# Substitutions in a nanobody designed against a yippee-like protein

The nanobody covered a surface of Protein yippee-like, from lamiids, formed by a short helix, several loops and parts of the nearby strands. All structures and binding outcomes described here were computed, not measured.

Target sequence: MDELVKHRSYSCYKCRRHVSFHDDIISTNFQSKKGKAFLFAHVRNVVVGTNEEKRLTTGLHTIADIYCVDCNEVLGWKYEKAVEPSQKYKEGKFVLELCKIVKDNW

Starting nanobody: QVQLVESGGGSVQAGGSLRLSCVASGDLSGVFIYGWFRQAPGKEREGVAALLVSRNIPYYADSVKGRFTVSLDNAKNTVYLQMNSLKPEDTALYYCAAITFTSESEDPEGEKYYWGQGTQVTVSA

Computed backbone of the complex, before any changes:
């Protein structure tokens, strides 16, 4: 029904599997050591890896890497838990690293 | 670029209430979280409460849930912390924070914190 309203999307840079929509971006201002990253409310066609507890500069978090379902490339991470109140908005949300995704259907 | 000034601290007996205020000024267009933090003598600063500005959603540390309420008056650019049922353990210097994103930060999440000078809260038994 909504194919003509198809949104701008992102795909795995290696195998082009669809992983997210532009409209699901919460923030474009995330960064990692690999460069810019986007925080998404939803992603698709990824496998969530093992939870790890990590102390970031913003406090204790539980995160898991996320992998492309087709080619198993690491694309970013999921926030499972954030202890600090100022960071809880990230819980259940996904980071995709820009160097790991390409624009698709733009 | 963001300035924060806290007020409303003071001394109160256990079981009492206080309301802290934090007036924000400067370029507030990038602020997406206002937070309250506290630091007791000899302890590390800890987060107490936070407000996601765009959705008006509050978040709390477990130690204060049900007793503290964070809110924002957009017309006055003032963040409040209503503290009820105060305990001696709540004694601390309370800081207001504003959190923005910046592309120039080497922080992994790209967040930048602006801090107030703090207001003292003392709760006697």
């Amino acid at each position: 029904m909504d194919e003509l309203v198809k949104h701008r999307s992102y795909s795995c840079y290696k195998c082009r599997r669809h992983v997210s929509f532009h409209d699901d971006i919460i923030s474009t201002n995330f960064q990692s050591k690999k460069g810019k990253a986007f925080l998404f409310a939803h992603v698709r066609n990824v496998v969530v890896g093992t939870n790890e507890e990590k102390r970031l500069t913003t406090g204790l978090h539980t995160i898991a890497d996320i992998y492309c379902v087709d080619c198993n490339e690491v694309l970013g991470w999921k926030y499972e838990k954030a202890v600090e109140p100022s960071q809880k908005y990230k819980e259940g949300k996904f980071v995709l690293e820009l160097c790991k995704i390409v624009k698709d259907n733009w | 670029q963001v300035q924060l000034v806290e007020s409303g601290g003071g001394s109160v007996q256990a079981g009492g209430s206080l309301r802290l205020s934090c007036v924000a000024s400067g370029d507030l267009s990038g602020v997406f979280i206002y937070g309250w933090f506290r630091q007791a003598p000899g302890k590390e600063r800890e987060g107490v409460a936070a407000l996601l500005v765009s959705r008006n959603i509050p978040y709390y540390a477990d130690s204060v849930k049900g007793r503290f309420t964070v809110s924002l008056d957009n017309a006055k650019n003032t963040v409040y912390l209503q503290m009820n049922s105060l305990k001696p353990e709540d004694t601390a210097l309370y800081y207001c924070a504003a959190i923005t994103f910046t592309s120039e930060s080497e922080d992994p999440e790209g967040e930048k914190y602006y801090w107030g000078q703090g207001t003292q809260v003392t709760v006697s038994a």

Numbering is sequential along each chain and does not follow an antibody scheme.

On the target helix, CDR1 residues F32 and I33 lay against Y89 and S86, respectively. In CDR2, A50 met target P85 and S86, and Y59 spanned target P85, K88 and Y89. The backbone of framework G47 hydrogen-bonded to target E84.

CDR3 reached both the loops and the helix. Its F101 rested on target S27, N29 and F30, while D107 and P108 hydrogen-bonded to target T57 and Q31, respectively. Binder E109 contacted target F30, hydrogen-bonded to T58 and Y79, and formed a salt bridge with K90. Binder E111 and Y113 made hydrogen bonds to the helix.

Each mutant was made from, and compared with, the best design so far, called the parent. All substitutions were in the nanobody.

## F101->L, S105->H, G110->L

Leucine replaced the F101 ring on target S27, N29 and F30, while S105 and G110, which grazed target Q31 and N29, were enlarged. Predicted binding was reduced. The mutant could not be placed reliably on the target; lost ring contact and crowding were both possible causes.

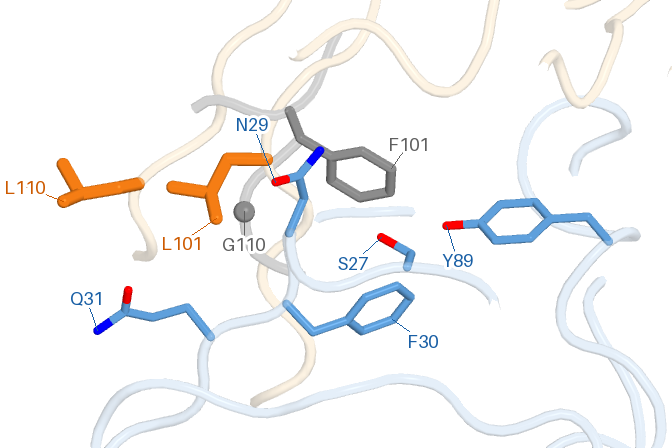
F101->L and G110->L, with old side chains gray, new ones orange, and target S27, N29, F30, Q31 and Y89 blue. Throughout, dashed lines are the polar contacts of just the one model drawn; the description keeps to bonds found in a majority of the models.

## I33->L, F101->Q

I33, against target S86, became its isomer, and F101, on the target loop around N29, became polar. This mutant ranked lower. Its contacts were uncertain, but a flexible amide may have covered the loop less well than a flat ring.

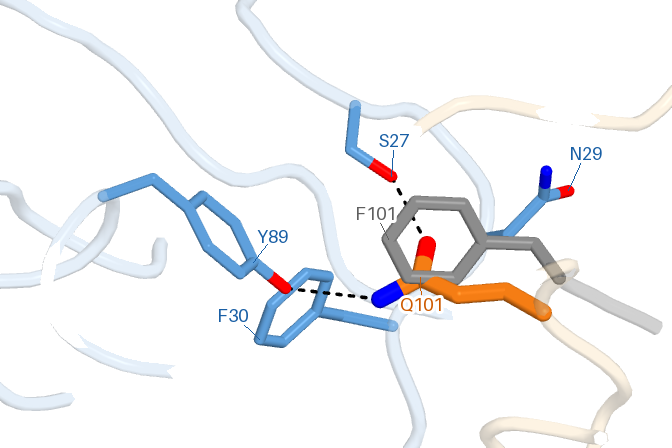
F101->Q beside target S27, N29, F30 and Y89.

## I33->Y, Y59->F, I99->Y

Tyrosines replaced I33, which contacted target S86, and I99, which only brushed it. Y59 lost its hydroxyl beside target P85, K88 and Y89. Computed binding went down sharply. No dependable arrangement emerged, and the added rings may have overfilled the space around S86.

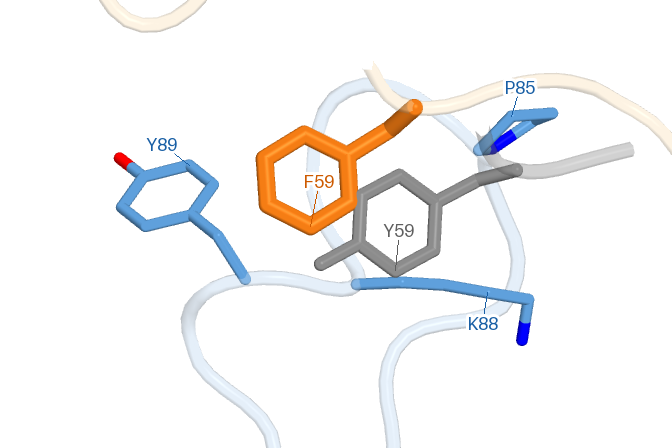
Y59->F with target P85, K88 and Y89.

## Y59->M, G110->Q

Methionine replaced Y59 on the target helix, and glutamine replaced G110 at the edge of target N29. Predicted affinity decreased greatly. The interface was unresolved, so the cost could have come from losing either the ring or glycine's backbone freedom.

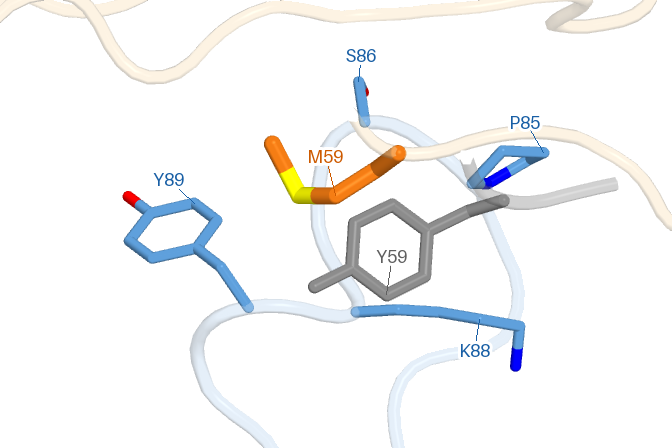
Y59->M near target P85, S86, K88 and Y89.

## Y59->Q, S103->W

This pair removed the Y59 ring from target P85, K88 and Y89 and added an indole at S103, which had skimmed target Q31. The mutant ranked far lower. Its placement was uncertain; a new aromatic group in CDR3 apparently did not compensate for the one removed from CDR2.

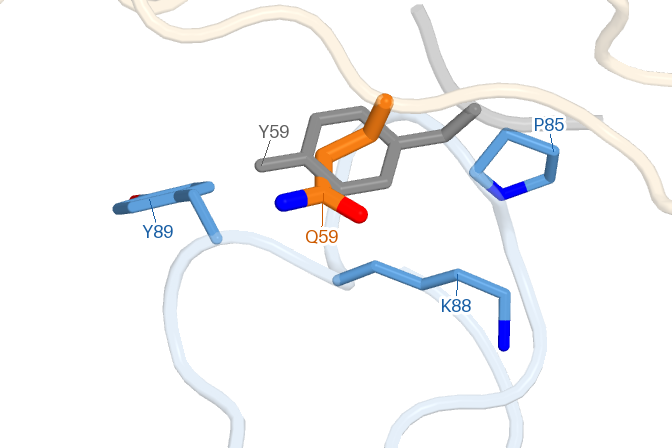
Y59->Q alongside target P85, K88 and Y89.

## I33->E, S105->G, Y113->W

In the parent, I33 touched target S86, S105 grazed target Q31, and Y113 lay against target T58 while hydrogen-bonding to S86 and Q87. Replacing them strongly reduced predicted binding. No new contacts could be trusted, though a partly buried charge at 33 and the missing tyrosine hydroxyl were plausible costs.

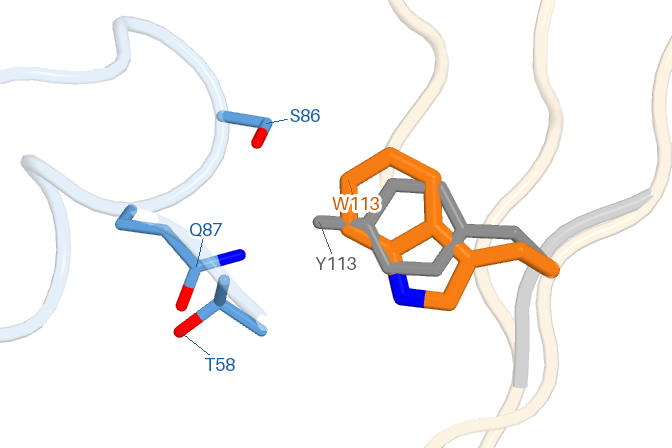
Y113->W laid onto the parent's pose, with target T58, S86 and Q87.

## F32->N, D107->N

Asparagine replaced both F32, which leaned on target Y89, and D107, which hydrogen-bonded to target T57. A large decrease in predicted affinity followed. The complex was poorly defined, perhaps because asparagine can hydrogen-bond but cannot reproduce contact between aromatic rings.

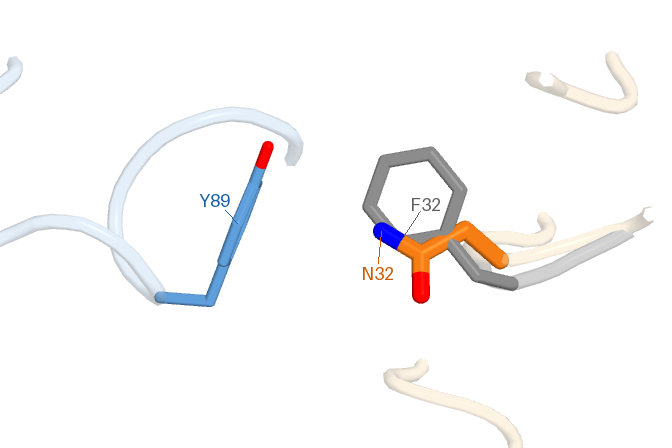
F32->N superimposed on the parent's pose beside target Y89.

## I33->R, Y59->L

Arginine replaced I33 next to target S86, and leucine replaced Y59 on target P85, K88 and Y89. Computed binding went down steeply, and the starting design remained the parent. No reliable pose was found; a long charged chain and a smaller hydrophobic one may both have fitted the helix poorly.

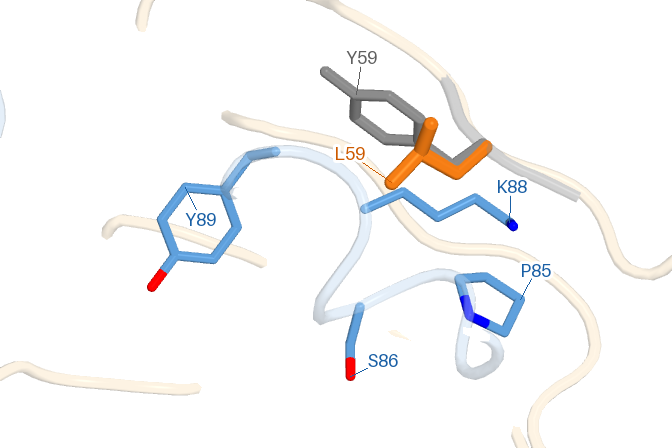
Y59->L laid onto the parent's pose, with target P85, S86, K88 and Y89.

## T102->V, S103->E

T102, which had no consistent target contact, exchanged its hydroxyl for a methyl group, and S103, lightly touching target Q31, became acidic. Predicted binding was improved, and this mutant became the parent.

Both new residues only brushed target N29. However, binder F101 gained contact with target Y89, and binder S105 gained a backbone hydrogen bond to target Q31. The pair may therefore have acted by adjusting the shape of CDR3.

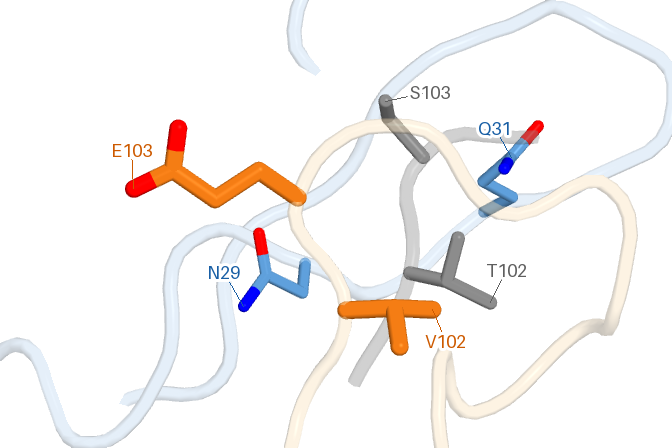
S103->E and T102->V near target N29 and Q31.

## F32->P, V102->T, S105->F

Proline replaced F32 against target Y89, V102 beside target N29 reverted to threonine, and phenylalanine replaced S105, which had a backbone hydrogen bond to target Q31. The mutant ranked far below its parent. Its geometry was uncertain, but proline could have distorted CDR1 as well as removing the ring.

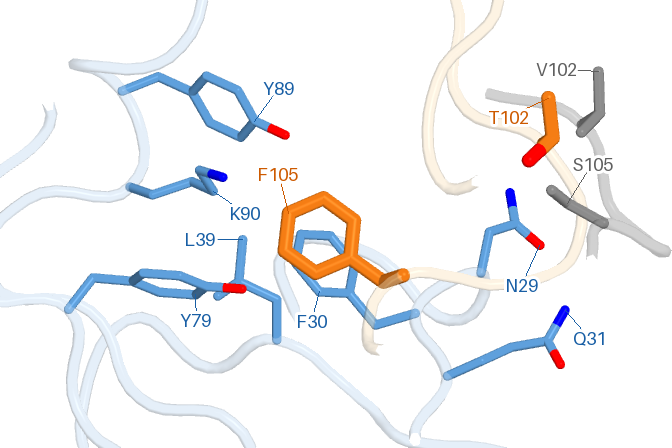
S105->F and V102->T laid onto the parent's pose, with target residues including N29, F30 and Q31.

## R55->E, T100->V, D107->T

R55 in CDR2 and T100 in CDR3 had no stable target contacts, and D107 only grazed target Q31 in this parent. With all three replaced, predicted affinity increased greatly, and the substitutions were carried forward.

T107 now lay against target T58, as did binder E109, and binder V102 gained a backbone hydrogen bond to target N29. Threonine's methyl group may have suited T58 better than a carboxylate. E55 and V100 still lacked steady contacts, but could have contributed through overall charge or loop shape.

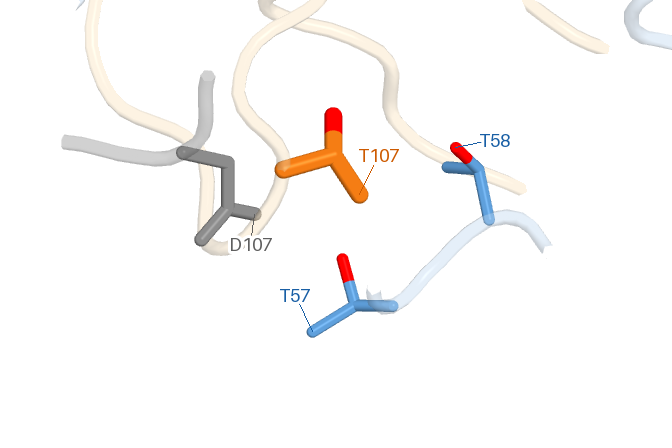
D107->T beside target T57 and T58.

## Y59->L, F101->L

Leucines replaced Y59, on target P85, K88 and Y89, and F101, on target S27, N29 and Y89. Predicted binding was greatly reduced. L59 kept P85 and K88, L101 kept only N29, and binder Y113 lost its hydrogen bond to target S86. Both positions had released Y89, suggesting that leucine lacked the reach and breadth of the rings.

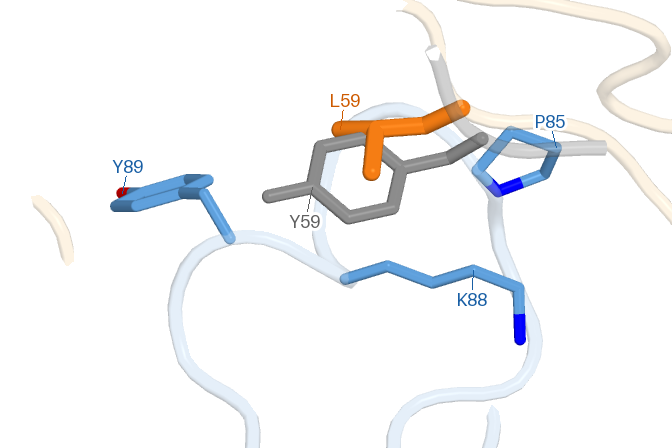
Y59->L with target P85, K88 and Y89.

## Y59->K, F101->L, P108->L

Y59 and F101, both touching target Y89, were replaced along with P108, whose backbone hydrogen-bonded to that of target Q31. Computed binding went down markedly. The nanobody had no well-defined position. Beyond the lost rings, lysine may have been repelled by target K88, and removing proline may have loosened CDR3.

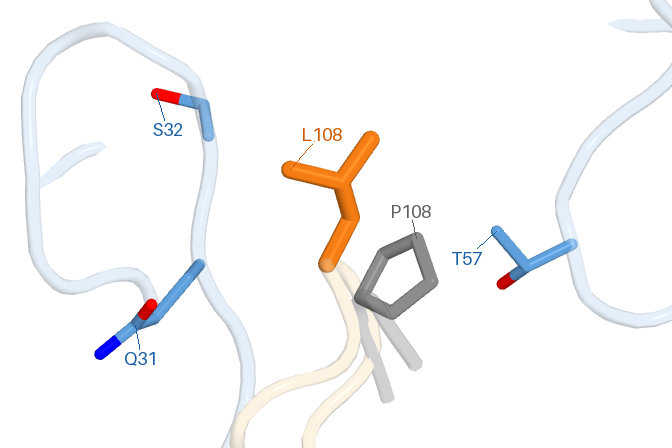
P108->L near target Q31, S32 and T57.

## Y59->F, V102->H, S105->Y

Y59 lost its hydroxyl at the target helix. Rings replaced V102, which had a backbone hydrogen bond to target N29, and S105, now only brushing target Q31. The mutant ranked lower. F59 retained target P85, K88 and Y89, and Y105 settled against Q31, but H102 made no steady contact. The lost N29 bond may have outweighed the added surface.

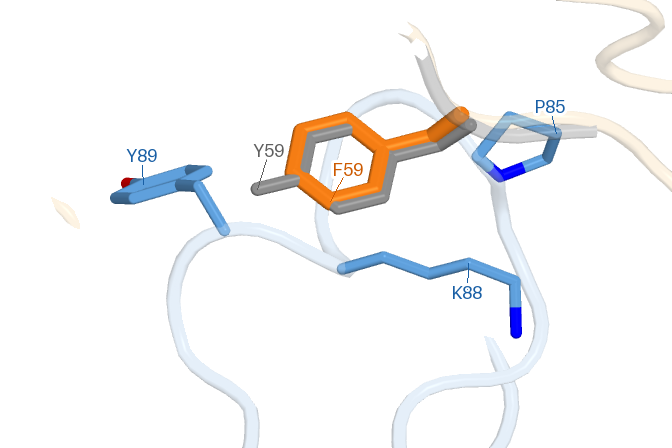
Y59->F beside target P85, K88 and Y89.

## F32->N, Y59->F, P108->G

The same Y59 substitution was combined with replacement of F32, on target Y89, and P108, bonded to the target Q31 backbone. Predicted affinity decreased sharply.

F59 and G108 preserved their predecessors' contacts, but N32 did not hold Y89. Binder V102 lost its bond to target N29, and binder T107 and E109 no longer lay against target T58. The missing CDR1 ring and a more flexible CDR3 were likely contributors.

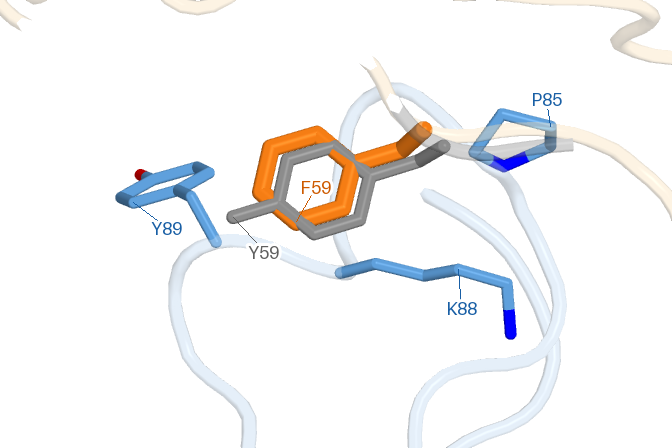
Y59->F shown with target P85, K88 and Y89.

## V102->T, T107->D

V102, bonded to target N29, and T107, against target T58, returned to their starting identities. This mutant ranked far lower.

T102 merely skimmed N29, while D107 hydrogen-bonded to target T57. Binder F101 regained target F30, and binder E109 bonded to target Y79 but lost both its hydrogen bond and its packing with T58. At least one of the reverted residues mattered, possibly by holding CDR3 against N29 and T58.

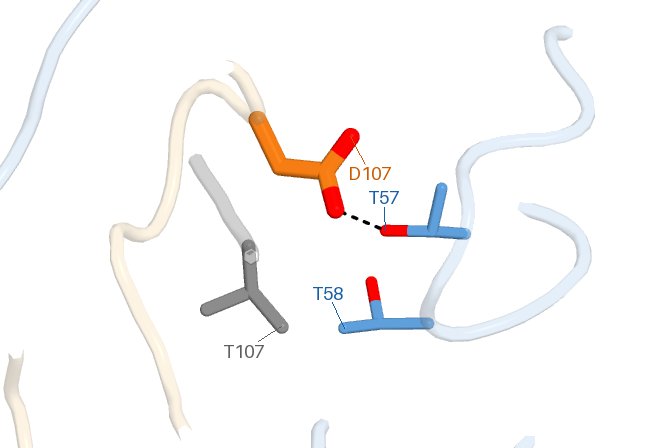
T107->D with target T57 and T58.

## F32->S, E103->V, T107->I

Serine replaced F32 on target Y89, while hydrophobic residues replaced E103, at the fringe of target N29, and T107, on target T58. Predicted binding was much reduced. Contacts could not be assigned, although the result matched those of the other mutants lacking F32.

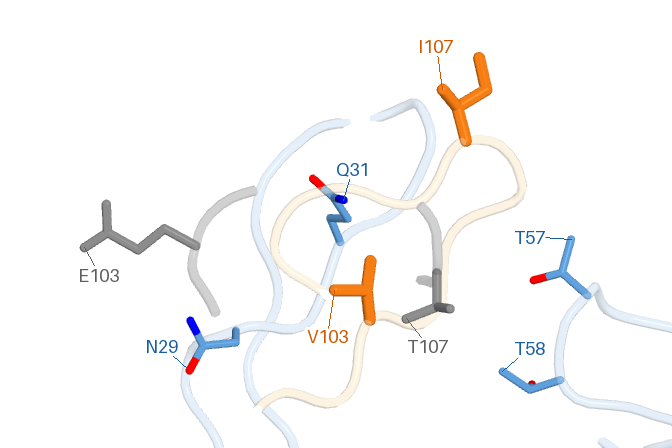
T107->I and E103->V laid onto the parent's pose, with target N29, Q31, T57 and T58.

## F101->I, V102->L

Isoleucine replaced F101, which covered target S27, N29 and Y89, and leucine replaced the N29-bonded V102. Computed binding went down substantially. I101 retained only N29, and L102 had no lasting contact. Hydrophobicity alone appeared insufficient here, and side-chain shape probably mattered.

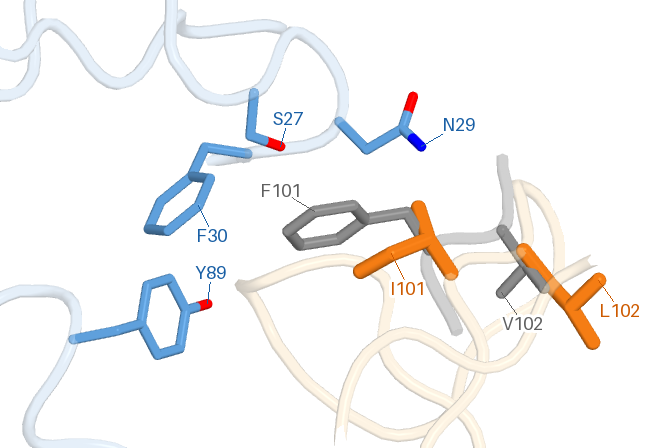
F101->I and V102->L near target S27, N29, F30 and Y89.

## V102->T, S105->H, T107->I

These substitutions changed V102, bonded to target N29, S105, grazing target Q31, and T107, resting on target T58. The decrease in predicted affinity was large.

T102 only brushed N29, H105 lay against Q31, and I107 met target S32 instead of T58. Binder F101 gained target F30, while binder E109 lost its packing against target K90. CDR3 seemed to have shifted to a less favorable position despite the new contacts.

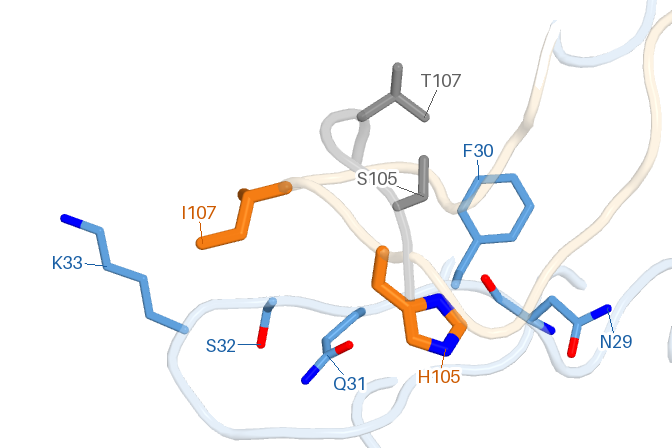
T107->I and S105->H, with the parent laid onto the mutant's pose near target Q31, S32 and K33.

## The final design

The best design was the mutant that added R55->E, T100->V and D107->T to T102->V and S103->E. It ranked far higher than the start, and its interface was predicted with moderate confidence.

Final nanobody: QVQLVESGGGSVQAGGSLRLSCVASGDLSGVFIYGWFRQAPGKEREGVAALLVSENIPYYADSVKGRFTVSLDNAKNTVYLQMNSLKPEDTALYYCAAIVFVEESETPEGEKYYWGQGTQVTVSA

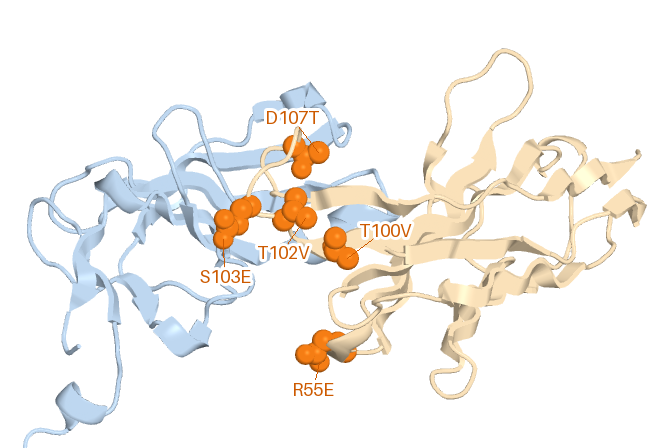
The final complex, with the target pale blue, the binder pale orange and side chains that differ from the start as orange spheres.

## What the predictions favored

Because every mutant combined substitutions, preferences at single positions remained inferences. The predictions favored aromatic binder residues at 32, 59 and 101 around target Y89, with Y59 also covering target P85 and K88, and F101 covering target S27 and N29. Nonpolar I33 and small A50 completed the binder's packing on the helix.

In CDR3, they favored valine at 102, with its backbone bond to target N29, threonine at 107 against target T58, and proline at 108 beside target Q31. Polar contacts came from binder E109, paired with target K90 and T58, E111, bonded to target Q87 and Y89, and Y113, bonded to target S86 and Q87. A50, E109 and E111 were never varied.

The predictions argued against combinations that replaced the rings with aliphatic or polar side chains, put charge or bulk at 33, or exchanged V102 or T107. Larger residues at 105 could add contact with target Q31, but no mutant carrying one improved predicted binding.